Antibody mutations against adenosylmethionine decarboxylase

The binder covers a mostly helical surface, with adjoining loops and a little strand, on adenosylmethionine decarboxylase from Gammaproteobacteria. All structures and effects described here are computed, not measured: each complex is predicted and then judged at its interface.

Target: MMSKQKPSGVSSTDDYFLIKDGVEYSGAHLLIDLWGASRLDDRPYIEEVLKHCVTACHATLLHIHLHQFSESGGISGVAVLAESHISVHTWPERNYAAFDVFMCGAATPSNAPAVLNKAFRPSELKVKEVLRGYKEDG

Starting antibody Fv: VH: QVQLVQSGAEVKKPGASVKVSCKASGYTFTGYNMEWVRQAPRQGLEWMGEIFHGSGNARLNQKFKDRVTMTRDTSTSTVYMELSSLRSEDTAVYYCARFDLSTDLDYWGQGTLVTVSS VL: DIVMTQTPLSLSVTPGQPASISCRSSQSLDFSEEYTFLYWYLHKPGQPPQLLIYEASNRASGVPDRFSGSGSGTDFTLKISRVEAEDVGVYYCMQGLKYPPTFGGGTKVEIK

A model of the two together, with the target as the first chain:
Amino acid sequence: MMSKQKPSGVSSTDDYFLIKDGVEYSGAHLLIDLWGASRLDDRPYIEEVLKHCVTACHATLLHIHLHQFSESGGISGVAVLAESHISVHTWPERNYAAFDVFMCGAATPSNAPAVLNKAFRPSELKVKEVLRGYKEDG
Amino acid sequence: QVQLVQSGAEVKKPGASVKVSCKASGYTFTGYNMEWVRQAPRQGLEWMGEIFHGSGNARLNQKFKDRVTMTRDTSTSTVYMELSSLRSEDTAVYYCARFDLSTDLDYWGQGTLVTVSS
Amino acid sequence: DIVMTQTPLSLSVTPGQPASISCRSSQSLDFSEEYTFLYWYLHKPGQPPQLLIYEASNRASGVPDRFSGSGSGTDFTLKISRVEAEDVGVYYCMQGLKYPPTFGGGTKVEIK
């Protein structure tokens, strides 16, 4: 289960780096697996879900592009944000989808998994958080 | 402003089928799923399934999957739920409800009483 | 399926007095610390069911502030700070975390 991410603050530069416990990082990257999900071949719906994720995460949408594969109906795509991106790849034939949510600045990427759970009602949703741009001392 | 108006009450015999309609207005029909919930006398609410208005695909409660068909007509903004091989236990009020990503089942129809009696 | 249990089955309340309804789930409805997929509905006589509370504690549009929801995990409460005659009906909780969505058995609220 994903724990709530609490950004410590935004760095003193306008590059949108964050500070946590005195260490800078560029943003949180959530790797999200949806198992037993539905509507994974519904391109207009997936576009609307991505827009809801952007709003819930307090981010700014710049562009969405979704490609639908003719054989499976699966979707591969990206929502380009001022704060970075959300990407998606679906396997309707396996009832599985992979999302990743990468956001910097004041955005709240930890809100995206809740939107995805609601939208696709998976039997299992797994989240792994990776801090990006993080350098340990030494 | 959102309105869901259902077809009228029906009386059916065991073994028959019933088709209940739900006409939507006041929102973009193809932007939201429609879901079906029923309530038998003196019992709780029971989710039957949903239809994805964009694709027309359905996701059905396994309890009903062999007996329930859900369809839609985007030109009339109407969803249909058909329940076949009716039994006395299927006597219930049947509701359509709109699914919203933020609020879940936010607007409901007035309900359609289906009575199954011999 | 997630089992939803409501108590009490019915309440008789003097107008102006508070009421409290409990809902318990067979497994946690918390998705995260911030998101809990628990919903409250009111079914008034002669009307469609009405959404009152979404995500455990958020009032739906147009719902008076005398209604409040609280709780997390498996234990949830709907409170009415001062019951009015228009609050009569059957209250239901619902979980929206896993398929199929499931409902509590209902709590009938009456004015005495």

Binder residues carry H: for the heavy chain or L: for the light, and unprefixed residues belong to the target. Numbering is sequential along each chain. Each mutant is made from and compared with the running best, initially the starting design.

1. Problem: Evaluate the effect of H:F99T with L:L97Y on affinity. Solution: Predicted affinity decreases. H:F99, in CDR-H3, rests against K118 and R121, while L:L97, in CDR-L3, grazes N117. Threonine may be too small to replace the ring, but the mutant cannot be placed reliably, and neither mutation is tested alone.

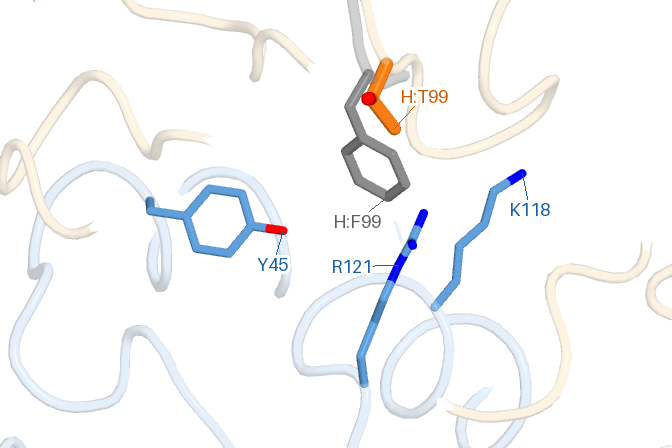
H:F99T beside Y45, K118 and R121, with the old side chain gray, the new one orange and target residues blue. These views use one predicted model apiece and draw its polar contacts as dashes; the description keeps to bonds found in a majority of the models.

2. Problem: Does L:F31M impair binding? Solution: No, it improves predicted binding. In CDR-L1, methionine covers the same residues as phenylalanine: P113, A114, N117 and L125. Nearby, L:S32 gains a hydrogen bond to N111, and L:E34 bonds to H58 and lies against N111, although hydrogen bonds from H:N33 to R39 and H:R59 to S38 disappear. The flexible side chain may let the loop settle better. This becomes the running best.

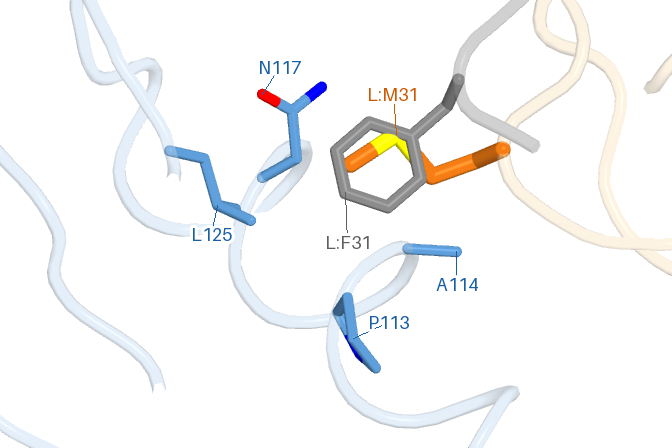
L:F31M with P113, A114, N117 and L125.

3. Problem: Is L:S32H with L:F37Q harmful or helpful? Solution: Very harmful, the prediction suggests. In CDR-L1, L:H32 trades serine's hydrogen bond to N111 for contact with P113 and V127. L:Q37 only brushes K118, where phenylalanine covers A114 and K118. L:E34 also loses H58, so disturbed hydrogen bonding along this loop may contribute.

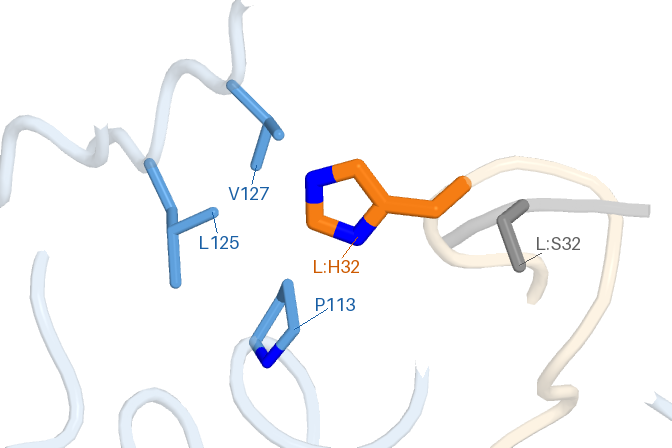
L:S32H near P113, L125 and V127, with the old binder overlaid on the new pose.

4. Problem: Evaluate the effect of L:S32Q with L:L97Q. Solution: Computed affinity falls sharply. In the running best, L:S32 hydrogen-bonds to N111 and the backbone of L:L97 to N117. Glutamine may be too long for serine's place, but without a dependable model of the complex, the cause stays open.

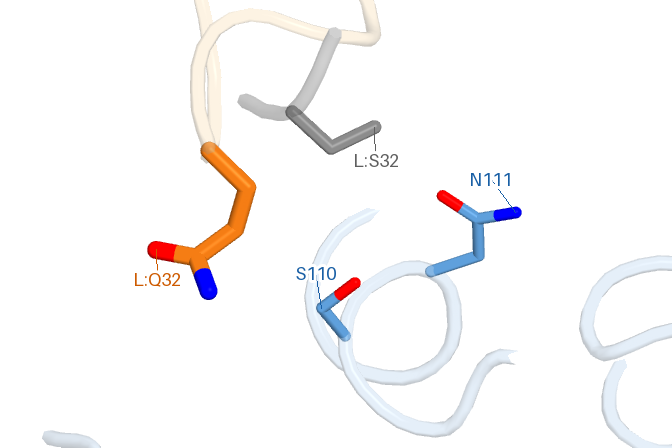
L:S32Q near S110 and N111, with the mutant overlaid on the earlier pose.

5. Problem: Do L:M31I and L:F37M impair binding? Solution: Yes, predicted binding is severely impaired. L:M31 and L:F37 both touch A114 and between them cover P113, N117, K118 and L125. Branched isoleucine might fit this helical surface poorly, but the mutant's placement is too uncertain to blame either mutation.

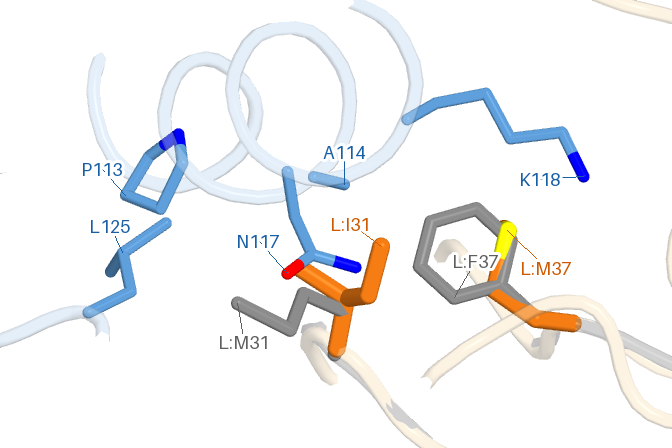
L:M31I and L:F37M, overlaid on the earlier pose, with P113, A114, N117, K118 and L125.

6. Problem: Is H:F99D with L:Y35K harmful or helpful? Solution: Very harmful in the model. H:D99 makes no lasting contact where the ring meets K118 and R121. In CDR-L1, L:K35 keeps tyrosine's contact with A114 but loses A56 and N111. The binder shifts, and L:S32 and L:E34 lose their respective bonds to N111 and H58. Replacing two rings with charges probably sacrifices too much packing.

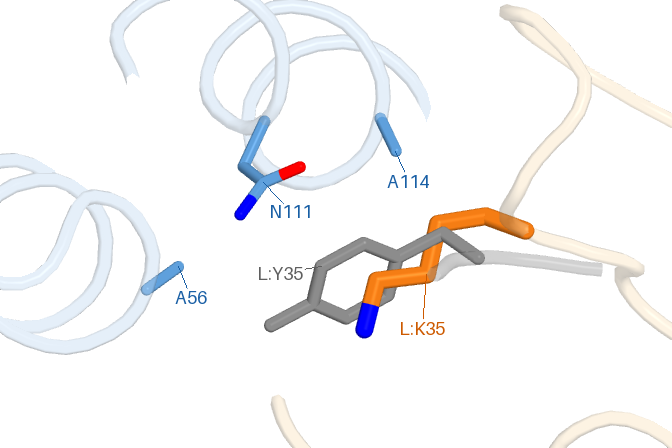
L:Y35K with A56, N111 and A114.

7. Problem: Evaluate the effect of H:N33R with H:R59K. Solution: There is no discernible effect on predicted affinity. In CDR-H1, H:N33 skims R39, whereas arginine bonds to the K118 backbone but sits near the positive R121. In CDR-H2, H:K59 keeps a bond to the backbone of R121 and drops one to that of G36. K118 loses H:D104 and L:Y39 but gains a salt bridge with L:E55. These changes may cancel, and neither mutation is kept.

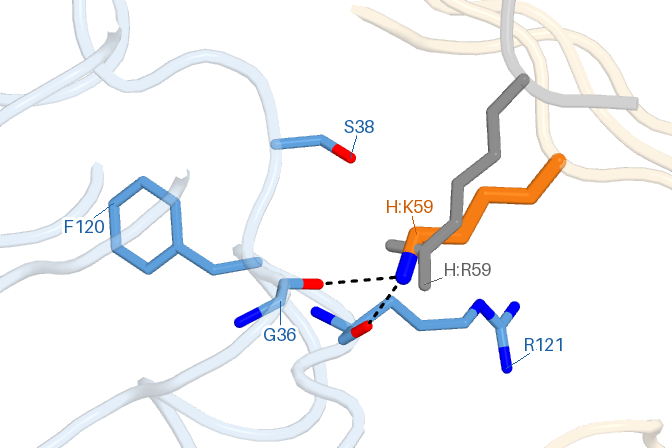
H:R59K with G36, S38, F120 and R121.

8. Problem: Does L:E34N impair binding? Solution: Yes, modelled binding is impaired. The shorter, neutral asparagine still hydrogen-bonds to N111, but loses its packing there and its bond to H58. L:S32 also releases N111, and K118 switches its salt bridge from H:D104 to L:E55. This single mutation suggests that glutamate's reach or charge supports the CDR-L1 hydrogen bonds.

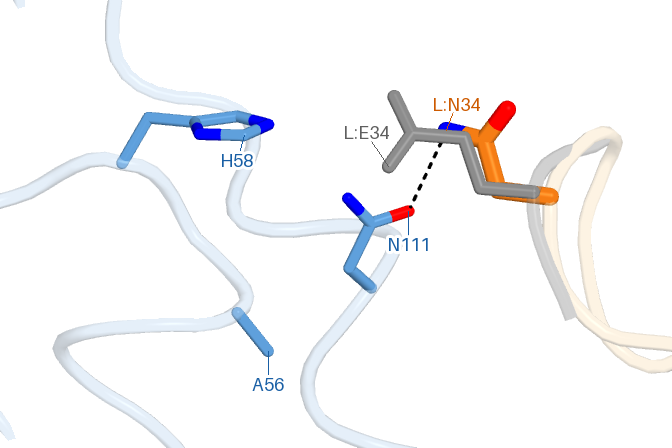
L:E34N with A56, H58 and N111.

9. Problem: Is H:F52H with H:F99W harmful or helpful? Solution: Neither, the prediction suggests. Histidine in CDR-H2 still lies against R39, and tryptophan against K118 and R121, so one ring seems able to replace another. K118 loses its salt bridge with H:D104 but gains a bond to the H:L101 backbone. The running best is unchanged.

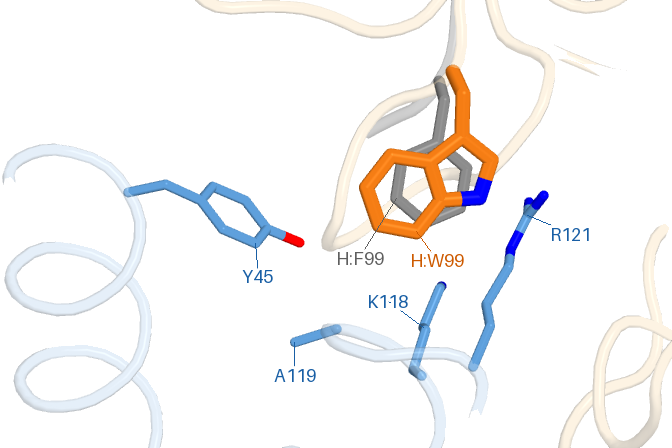
H:F99W with Y45, K118, A119 and R121.

10. Problem: Evaluate the effect of H:N33E. Solution: Computed affinity stays about the same. Asparagine hardly reaches R39, while glutamate lies against it and forms a salt bridge. The contacts do not explain why this pairing brings no gain, and the mutation is not kept.

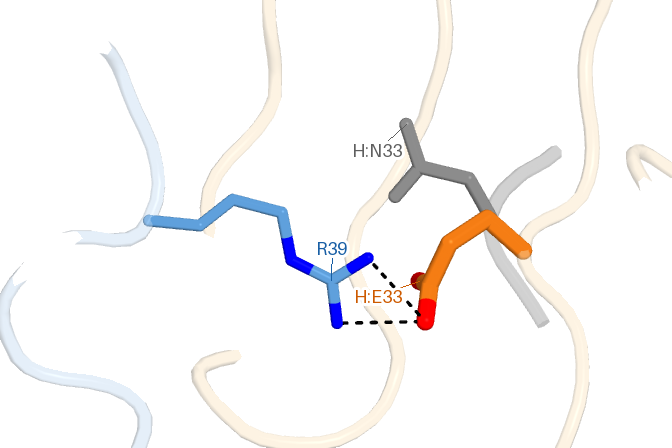
H:N33E beside R39.

11. Problem: Does H:F52H alone impair binding? Solution: No, predicted binding is left intact. Histidine preserves the packing against R39 and adds hydrogen bonds to R39 and D42, while H:N33 also engages R39. These bonds may only repay the cost of taking polar groups out of water. The running best stays.

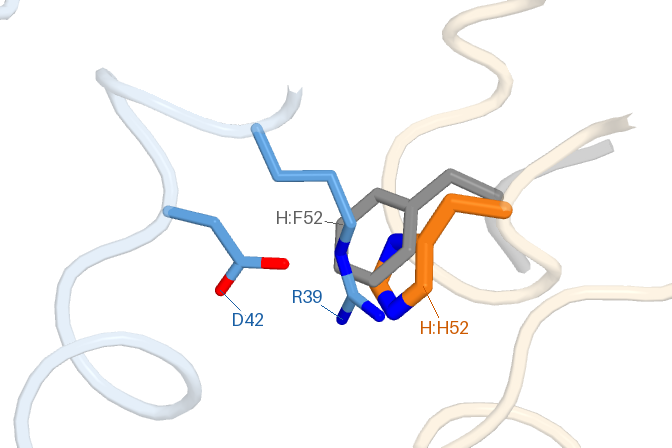
H:F52H with R39 and D42.

12. Problem: Is H:N33D with H:H53R harmful or helpful? Solution: Helpful, according to the model. Both original residues only graze R39. Now H:D33 forms a salt bridge with it, while H:R53, in CDR-H2, lies against Y45 and pairs with E48. The L:G96 backbone also bonds to K118. Aspartate may offset the new arginine's closeness to the positive R39, but their contributions are not separated. Both enter the running best.

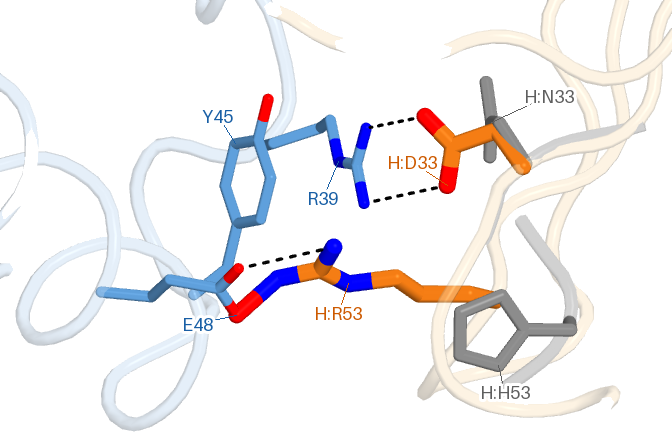
H:H53R and H:N33D near R39, Y45 and E48, with the old binder overlaid on the new pose.

13. Problem: Evaluate the effect of L:F37V with L:Y99I. Solution: Predicted affinity increases. Valine gives up the ring's packing against A114 and K118, just brushing the latter. In CDR-L3, isoleucine settles against R121, which tyrosine scarcely touches in the running best. That fit may help, yet H:R53 loses E48, L:M31 loses L125, and H:R59 loses its bond to the R121 backbone, so contacts explain the gain only partly. Both mutations are carried forward.

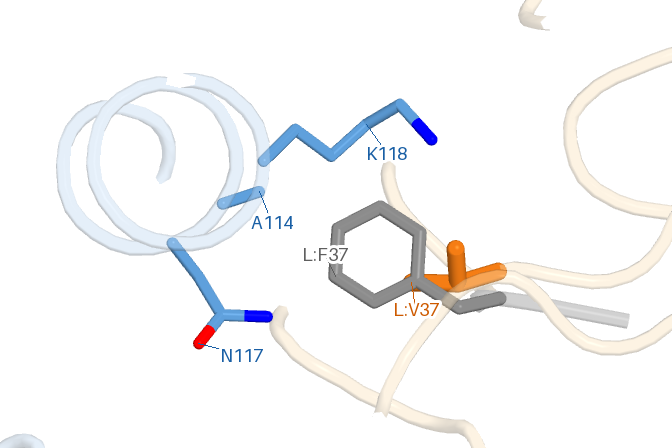
L:F37V with A114, N117 and K118.

14. Problem: Do L:E55A and L:I99D impair binding? Solution: Yes, computed binding is greatly impaired. L:A55, in CDR-L2, loses glutamate's marginal contact with K118. L:D99 hardly meets R121 despite their opposite charges, so isoleucine's packing goes unreplaced. Hydrogen bonds from H:R59 to S38, L:S32 to N111 and L:E34 to H58 also vanish, suggesting that the damage spreads beyond the mutated sites.

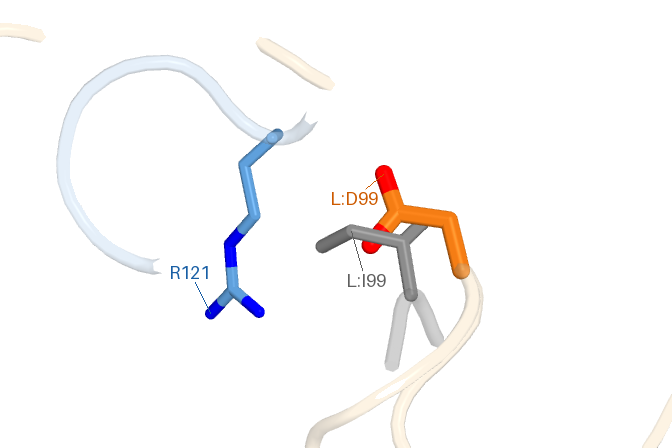
L:I99D beside R121.

15. Problem: Is H:D33L with H:R53Y harmful or helpful? Solution: Very harmful, by prediction. Leucine touches R39 and Y45 but cannot keep the salt bridge to R39, and tyrosine makes no stable contact where arginine meets Y45. H:D104 also loses its salt bridge with K118. New packing elsewhere, against D42 and V49, apparently fails to compensate.

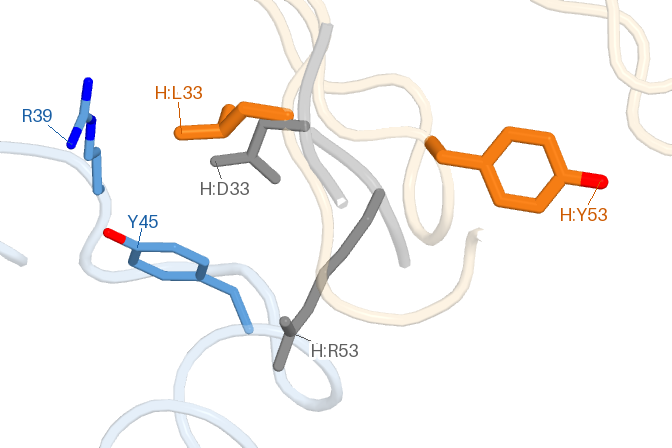
H:R53Y and H:D33L near R39 and Y45, with the old binder overlaid on the new pose.

The best design overall is mutant 13, carrying H:N33D, H:H53R, L:F31M, L:F37V and L:Y99I. Its predicted binding is far better than that of the start, and its interface is modelled with confidence.

Final design: VH: QVQLVQSGAEVKKPGASVKVSCKASGYTFTGYDMEWVRQAPRQGLEWMGEIFRGSGNARLNQKFKDRVTMTRDTSTSTVYMELSSLRSEDTAVYYCARFDLSTDLDYWGQGTLVTVSS VL: DIVMTQTPLSLSVTPGQPASISCRSSQSLDMSEEYTVLYWYLHKPGQPPQLLIYEASNRASGVPDRFSGSGSGTDFTLKISRVEAEDVGVYYCMQGLKIPPTFGGGTKVEIK

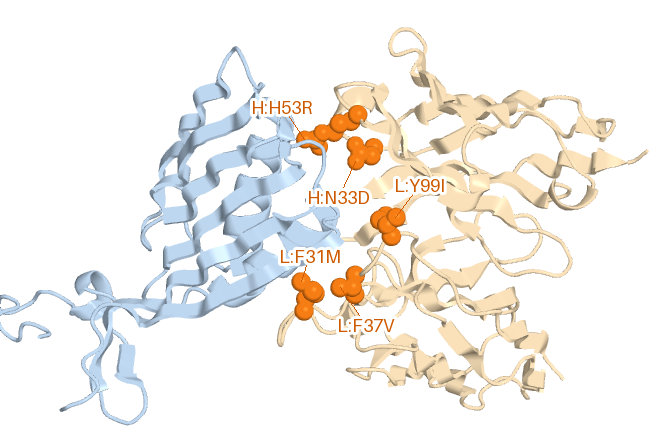
The final complex, with the target pale blue, the binder pale orange and side chains that differ from the start as orange spheres.

Against this target, the predictions favor a CDR-L1 with flexible methionine at L:31 over P113, A114 and N117, and glutamate at L:34 reaching H58 and N111. Single mutations support both choices. Paired mutations suggest keeping a small hydrogen-bonding serine at L:32 and tyrosine at L:35, while L:37 need not be aromatic.

Around K118 and R121, the predictions favor packing from a ring at H:99 and isoleucine at L:99, alongside the untested H:L101. Near R39 and Y45, they favor aspartate at H:33 together with arginine at H:53.

They disfavor mutants that break the CDR-L1 hydrogen bonds, strip the charges from H:33 and H:53 together, or put aspartate at H:99 or L:99, though each such aspartate appears only with a second mutation. An extra salt bridge or hydrogen bond to R39 is not by itself enough to improve predicted binding.